The target is dynein light chain from Schistosomatidae.

Target sequence: MPDDQTKIIMAYMPKDMENNAINWFTEAYSTYTTFKDMADYLKQKFDHIYGRNWQCVIGRDFESSITHLDNNLIYFYSKSLEILLFKTAY

Starting binder: SAEGPGELAVVFWMPATEDPLRVALEILERFRPGARYEFLDEEVEPVDDDTVNAAIHLRRLPPQ

In silico complex, binder last:
């Protein structure tokens, strides 16, 4: 099992979309050194493939406690970072 | 590089007329209500005439 450190905390999206979020984050992590560039890469991938208006938060120790969420969301822990990716109307 | 404890980046598209920090804080309020943040940096780039890509770099402050 590659990357035993990945933990999905919440996912409200199809499984193939979940897998893409994790895989594209792994690519971003291996390619870029700043949270901004990693988040931008992941968001741009989702915008291109799944339609516009995805938002991405990547950071360390910002832990979410919210349980009332829109559809089209994933929140996961990987590579000692927290990743939140979701779609809104904007 | 934005690598310290509590640091995060929020990346999103928004209408060009909106304030990037305000929008980022609204996004974060949905997921951690009442958390406070220190503004570190922003980058804003045009997507089209009406839309920008915003990246906001913040640090979460301790509860007090």
């Amino acid at each position: 099992m590659p990357d035993d450190q990945t933990k999905i905390i919440m996912a409200y999206m199809p499984k193939d979309m979940e897998n893409n979020a994790i895989n594209w984050f792994t690519e971003a992590y291996s390619t870029y050194t700043t949270f901004k560039d990693m988040a931008d890469y992941l968001k741009q991938k989702f915008d291109h493939i799944y339609g516009r208006n995805w938002q991405c938060v990547i950071g360390r120790d910002f832990e979410s406690s919210i349980t009332h969420l829109d559809n089209n969301l994933i929140y996961f822990y990987s590579k000692s970072l927290e990743i939140l990716l979701f779609k809104t109307a904007y | 590089s934005a690598e310290g404890p509590g640091e995060l980046a929020v990346v999103f598209w928004m209408p060009a007329t909106e304030d990037p920090l305000r929008v980022a804080l609204e996004i974060l309020e949905r997921f951690r209500p009442g958390a406070r943040y220190e503004f570190l940096d922003e980058e804003v780039e045009p997507v089209d005439d009406d839309t920008v890509n915003a990246a906001i770099h913040l640090r979460r402050l301790p509860p007090q």

All structures and effects on binding described here are computed predictions, not measurements.

What happens with Ser1Leu and Ala9Leu? The binder's Ser1 grazes target Thr33 and Thr34, while Ala9, in its first strand, rests against target Phe35 and Lys36 and shares a backbone hydrogen bond with Ile58. Computed binding goes down sharply. Both leucines keep these contacts, but binder Val11 loses target Asp40, so Leu9 may be crowding the strand.

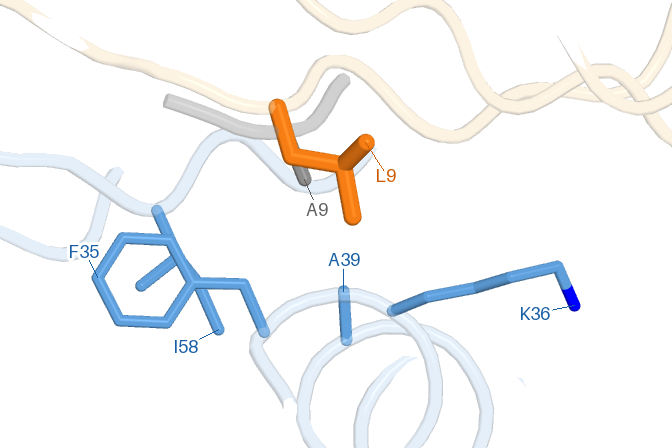
Ala9Leu near target Phe35, Lys36 and Ile58, with the old side chain gray, the new one orange and the target blue. Throughout, dashed lines are the polar contacts of just the one model drawn; some don't hold up in repeat predictions, and the text doesn't count them.

How about Ala9Val, with Val10Ile next door, where the valine leans on target Val57? This pair is expected to enhance affinity, and it becomes the parent for further swaps. The contacts stay the same. Both new residues branch at the beta carbon, which suits a strand, and their extra bulk may give a snugger fit.

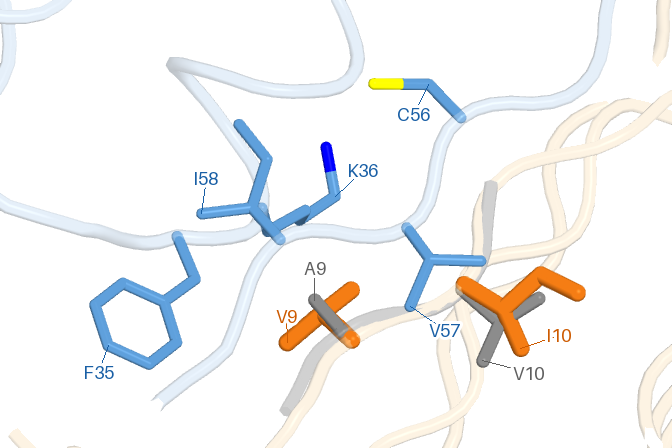
Ala9Val and Val10Ile beside target Phe35, Lys36, Val57 and Ile58.

Do Glu3Met, Glu45Gln and Ala55Trp make a difference? Glu3 lies against target Thr34 and Phe35, hydrogen bonding to the latter's backbone; Glu45 skims target Lys36, and Ala55 rests on it. Computed binding holds steady, and the parent stays. Met3 trades the hydrogen bond for contacts including target Ile58 and Leu81, Gln45 has no lasting partner, and Trp55 bonds to the Lys36 backbone and reaches Asp40. More contact need not mean a better prediction.

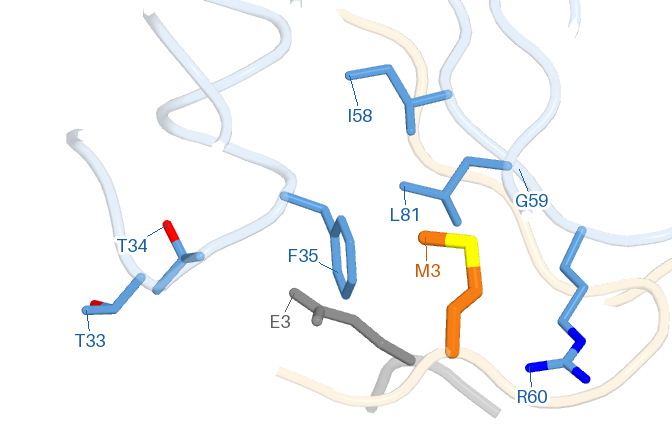
Glu3Met among target Thr34, Phe35, Ile58, Arg60 and Leu81.

What of Leu28Ser and Phe31Tyr in the binder's helix? Leu28 just brushes target Val57, and Phe31 sits against target Ile66 and Leu84. The modelled interaction is about as strong as before, so neither swap is kept. Ser28 loses touch, while Tyr31 meets Val57 and Leu84, perhaps covering for the missing leucine.

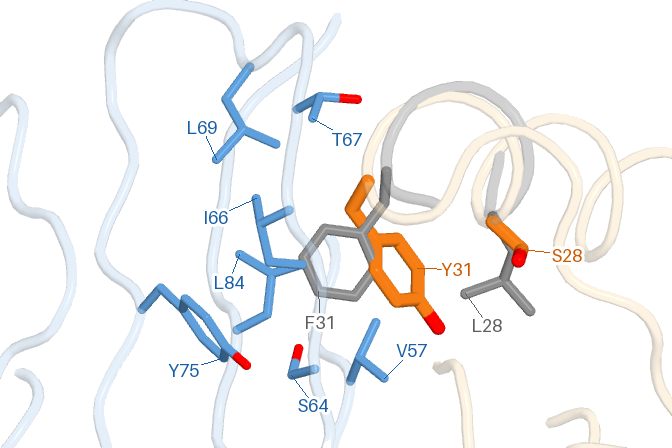
Phe31Tyr and Leu28Ser near target Val57, Ile66 and Leu84.

Suppose the same phenylalanine undergoes Phe31Leu, alongside Arg60Ile, where the binder's arginine skirts the target loop from Asp61 to Glu63? Expected affinity is essentially unchanged, as is the parent. Leu31 contacts target Leu69, Leu84 and Phe86 and forms a backbone hydrogen bond with Thr67, while Ile60 meets target Phe62. Position 31 apparently can do without a ring.

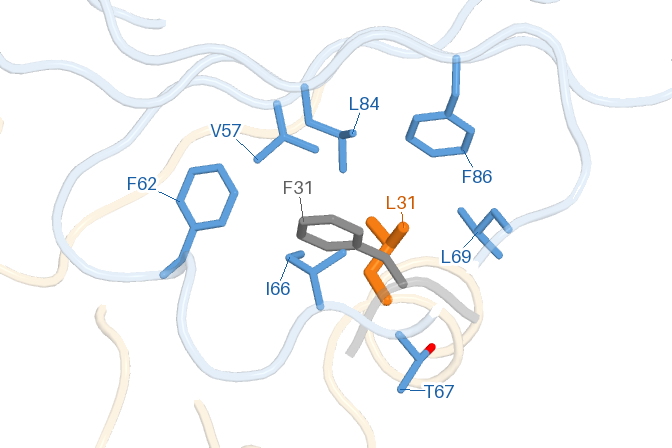
Phe31Leu beside target Thr67, Leu69, Leu84 and Phe86.

What follows from Ile10Thr and Glu45Asn, given that Ile10 covers target Val57 and Glu45 only skims target Lys36? The variant is expected to reduce affinity greatly and is dropped. It cannot be placed reliably on the target, so there are no new contacts to read. A hydroxyl against nonpolar Val57 is a plausible cause, though Asn45 may contribute.

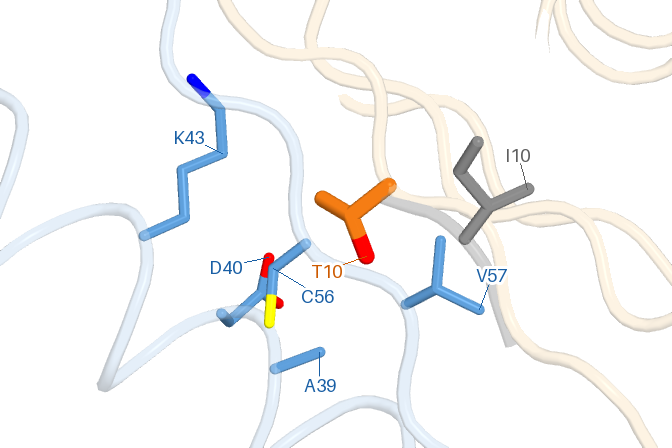
Ile10Thr near target Cys56 and Val57, with the variant overlaid on the parent's pose.

How do Gly4Asp and Val11Leu fare? Gly4 grazes target Arg60. Val11 nestles against Ala39, Asp40 and Lys43 of a target helix, its backbone paired with Cys56. The modelled interaction gets much weaker. The new residues keep those partners, but binder Glu3 loses its hold on target Phe35. Replacing glycine may strain that loop, or leucine's forked tip may fit poorly.

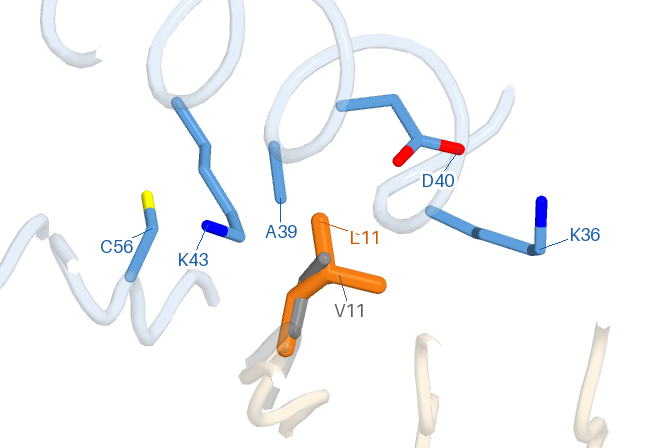
Val11Leu facing target Ala39, Asp40, Lys43 and Cys56.

And if that valine shrinks through Val11Ala, with Arg60Leu at the edge of the target's Asp61 to Glu63 loop? Computed binding goes down steeply. Ala11 retains Ala39 and the Cys56 bond but no longer reaches Asp40 or Lys43. Leu60 meets target Phe62, as isoleucine did without apparent harm, so the underfilled site at 11 is the likelier cause.

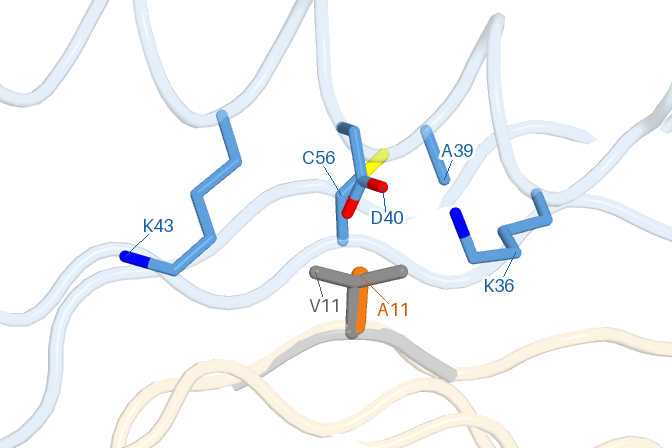
Val11Ala facing target Ala39, Asp40, Lys43 and Cys56.

What do Leu8Met and Arg30Asn bring? Leu8 lies on target Val57, whereas Arg30 has only glancing contact with target Thr67 and Thr88. A large reduction in affinity is expected. Met8 shifts to target Phe62, and Asn30 hydrogen bonds with Thr67. Uncovering Val57 may cost more than the new bonding returns, although the two swaps cannot be separated.

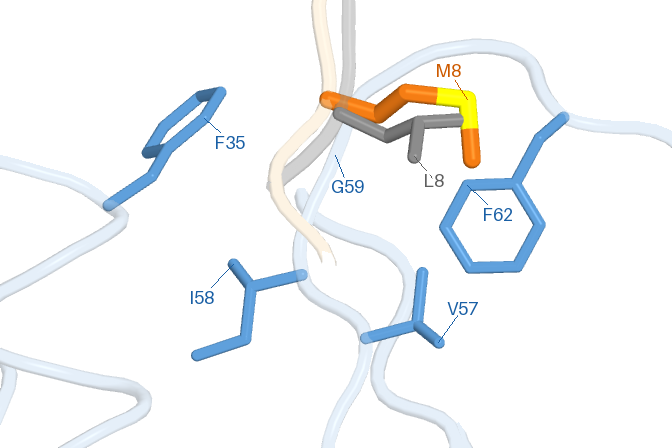
Leu8Met near target Val57 and Phe62.

Consider Val11Tyr with Arg60Met: what happens when a ring replaces the valine beside target Ala39, Asp40 and Lys43, and the loosely held arginine changes too? Computed binding goes far down, and the parent stays. No dependable bound arrangement emerges. A rigid ring probably cannot fit between the binder's strand and the target's helix.

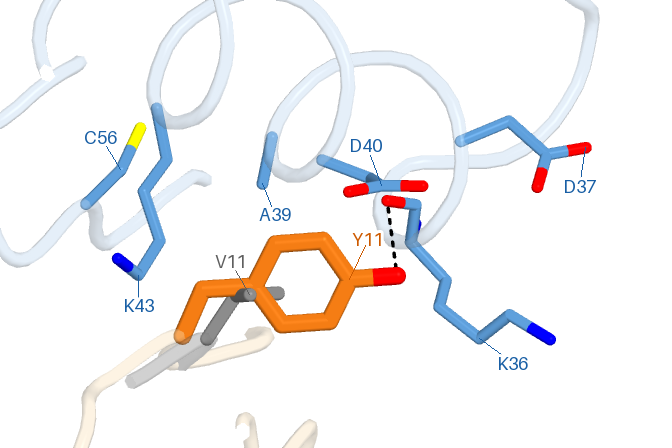
Val11Tyr near target Lys36, Ala39, Asp40 and Lys43.

Where do Phe12Leu and Phe31Tyr lead? Phe12 rests on target Gln55, and Phe31 on target Ile66 and Leu84. The modelled interaction weakens greatly. Tyr31 finds target Ile66, Leu73 and Phe86 and bonds with Thr67 and Asp70, but Leu12 hardly reaches Gln55, and binder Val11 loses target Lys43. Since Tyr31 was tolerated earlier, suspicion falls on removing the ring at 12.

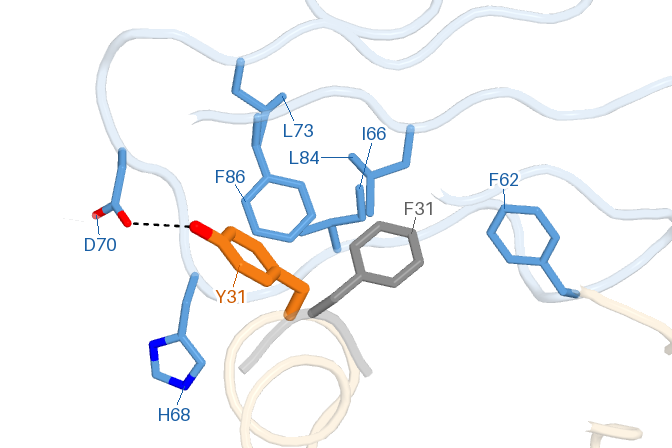
Phe31Tyr among target Ile66, Asp70, Leu73 and Phe86.

What about Ile10Val, Ile27Gln and Arg30Phe? Ile10 touches target Val57, Ile27 touches target Gln55 and Phe86, and Arg30 hovers near target Thr67 and Thr88. Together they are expected to reduce affinity and are not kept. Val10 holds Val57 and Phe30 finds target Leu69, but Gln27 keeps only Gln55. A polar residue may be a poor neighbour for Phe86.

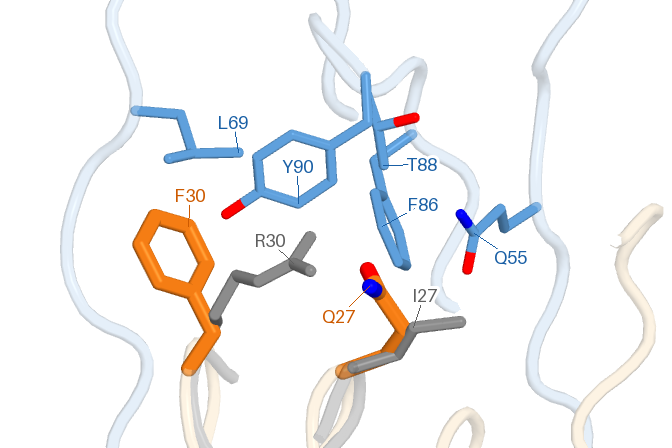
Ile27Gln and Arg30Phe near target Gln55, Leu69 and Phe86.

How does the binder respond to Leu8Pro, Glu43Ser and Arg60Val? On the target, Leu8 meets Val57, Glu43 meets Lys36, and the binder's Arg60 skirts Asp61 to Glu63. Computed binding goes down a long way. Ser43 keeps Lys36, Val60 brushes Phe62, and Pro8 moves onto Phe62, while binder Glu7 loses its backbone bond to target Arg60. Proline, rigid and lacking an amide hydrogen, probably distorts the strand pairing.

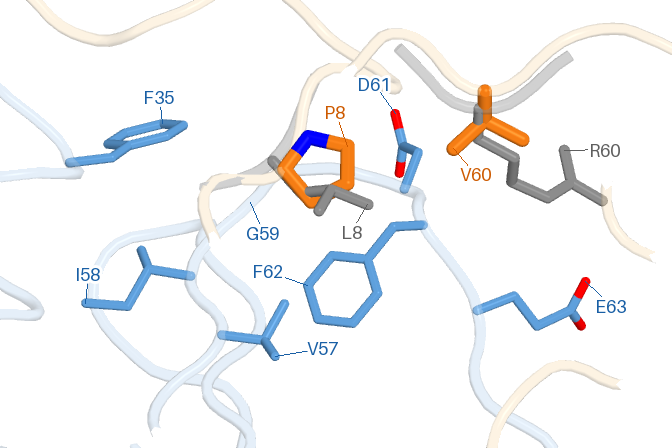
Leu8Pro and Arg60Val near target Val57, Phe62 and Glu63.

What if two aromatics go, through Trp13Asp and Phe31Val? Trp13 lies against target Lys43 and Arg52, and Phe31 against target Ile66 and Leu84. The modelled interaction gets stronger, making this the new parent. Asp13 forms a salt bridge with Lys43, despite the like charge of target Asp47 nearby. Val31 contacts target Leu69, Leu84 and Phe86 and bonds to the Thr67 backbone. Leu31 did likewise without a gain, which hints that the charge pairing matters.

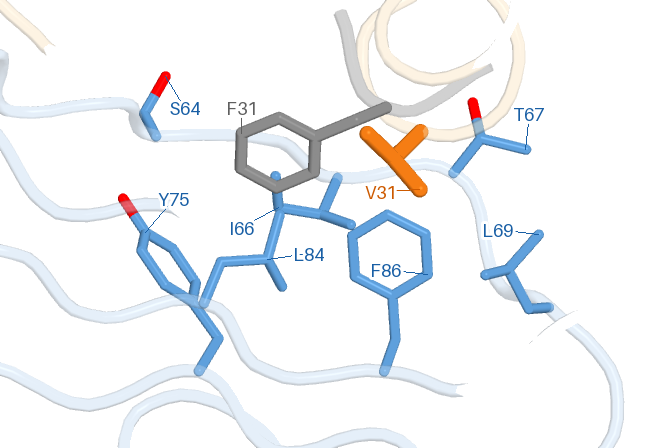
Phe31Val beside target Thr67, Leu69, Leu84 and Phe86.

On this parent, what comes of Ile10Val, Val11Met and Glu43Asp? Their old target partners are Val57 for Ile10, Ala39, Asp40 and Lys43 for Val11, and Lys36 for Glu43. Computed binding goes up, and all three are carried forward. Each keeps its partners, and Met11 adds Lys36. Binder Val31 trades its Thr67 bond for contact with target Phe62 and Ser64, hydrogen bonding to the latter. Slender, flexible methionine may follow the helix surface in a way leucine and tyrosine cannot.

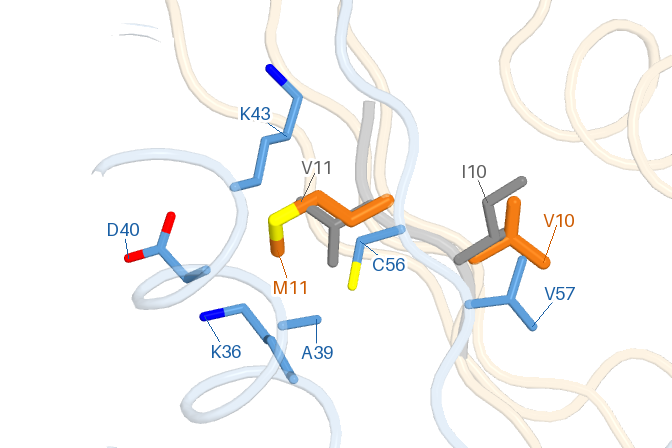
Val11Met and Ile10Val beside target Lys36, Ala39, Lys43 and Val57.

What is the effect of reverting with Met11Val and Val31Phe? Met11 spans the target helix from Lys36 to Lys43, while Val31 touches target Phe62, Ser64 and Leu84 and hydrogen bonds along Ser64 to Ile66. The variant is expected to reduce affinity, so the parent stands. Val11 gives up Lys36. Phe31 gains hydrophobic neighbours, including target Leu69 and Leu73, but loses the backbone bonds. Either loss could be responsible.

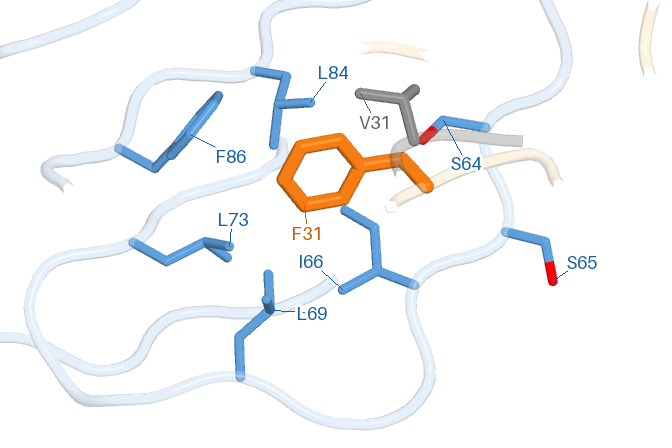
Val31Phe near target Ser64, Ser65, Ile66, Leu73 and Leu84.

How do Glu7Asn, Val10Trp and Arg30Phe work out? Glu7 pairs its backbone with target Arg60, Val10 sits on target Val57, and Arg30 grazes target Ile66 and Leu69. The modelled interaction becomes far weaker. Asn7 keeps its bond and Phe30 stays peripheral. Trp10 holds Val57 and reaches target Gln55 and Phe86, yet binder Val31 loses Phe62 and Ser64. The bulky indole may push the binder's helix out of position.

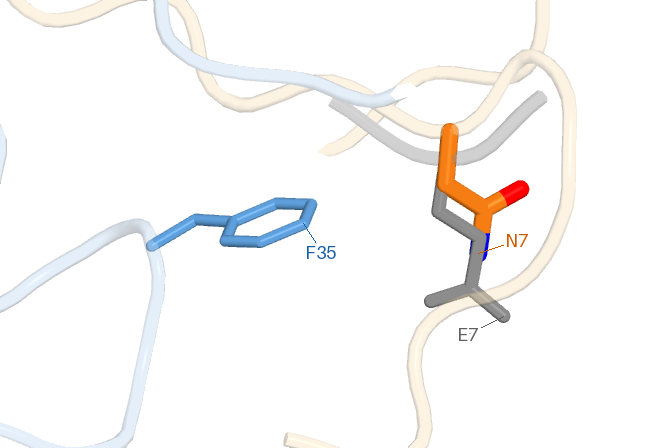
Glu7Asn, shown with target Phe35.

And Met11Val with Ile27Met, where Met11 lies along target Lys36, Ala39, Asp40 and Lys43, and Ile27 rests on target Gln55? Computed binding goes down, and the parent is retained. Met27 keeps Gln55, but Val11 loses both lysines. Binder Asp43 gains a salt bridge to Lys36, while Asp13 loses one to target Arg52 and Val31 slips from Phe62. Both variants that remove Met11 fall behind, which supports its value without isolating it.

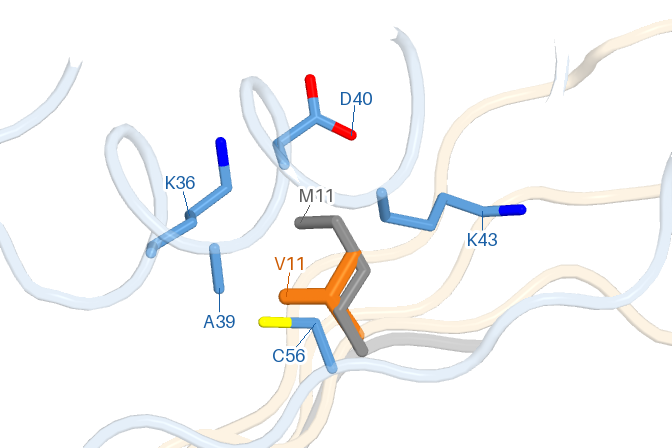
Met11Val facing target Lys36, Ala39, Asp40 and Lys43.

The best design overall carries Ala9Val, Val11Met, Trp13Asp, Phe31Val and Glu43Asp, with position 10 back at valine. Its interface is predicted with confidence, and its computed binding is far stronger than that of the starting binder.

Final binder: SAEGPGELVVMFDMPATEDPLRVALEILERVRPGARYEFLDEDVEPVDDDTVNAAIHLRRLPPQ

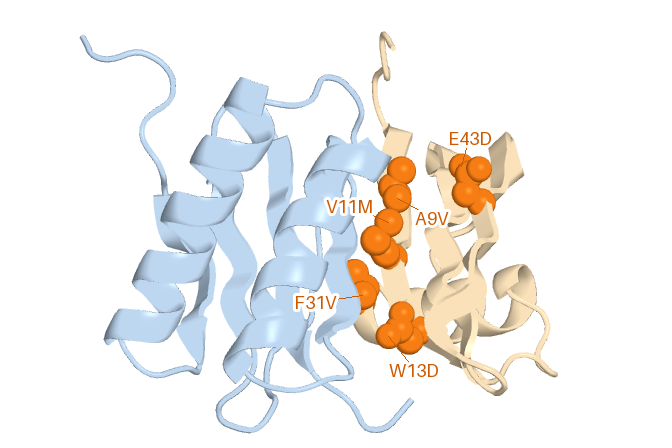
The final complex, with the target pale blue, the binder pale orange and side chains that differ from the start as orange spheres.

So what does this target want? The predictions favor a binder strand, positions 6 to 11, whose backbone pairs with target Cys56, Ile58 and Arg60. Along it they favor leucine at 8 and valine or isoleucine at 10 over target Val57, a compact valine at 9 against Phe35 and Lys36, and methionine at 11 along the target helix. Phenylalanine seems worth keeping at 12, followed by aspartate at 13 to pair with target Lys43 and Arg52. In the binder's helix, they favor isoleucine at 27 and a small hydrophobic residue at 31 whose backbone can bond along target Ser64 to Ile66. Positions 3, 55 and 60 look more tolerant.

The predictions disfavor variants with proline or methionine at 8, leucine at 9 or 12, threonine or tryptophan at 10, and alanine, leucine or tyrosine at 11. Each of these came with other swaps, so individual blame is an inference, but the pattern favors side chains that fill their sites while leaving the backbone pairing undisturbed.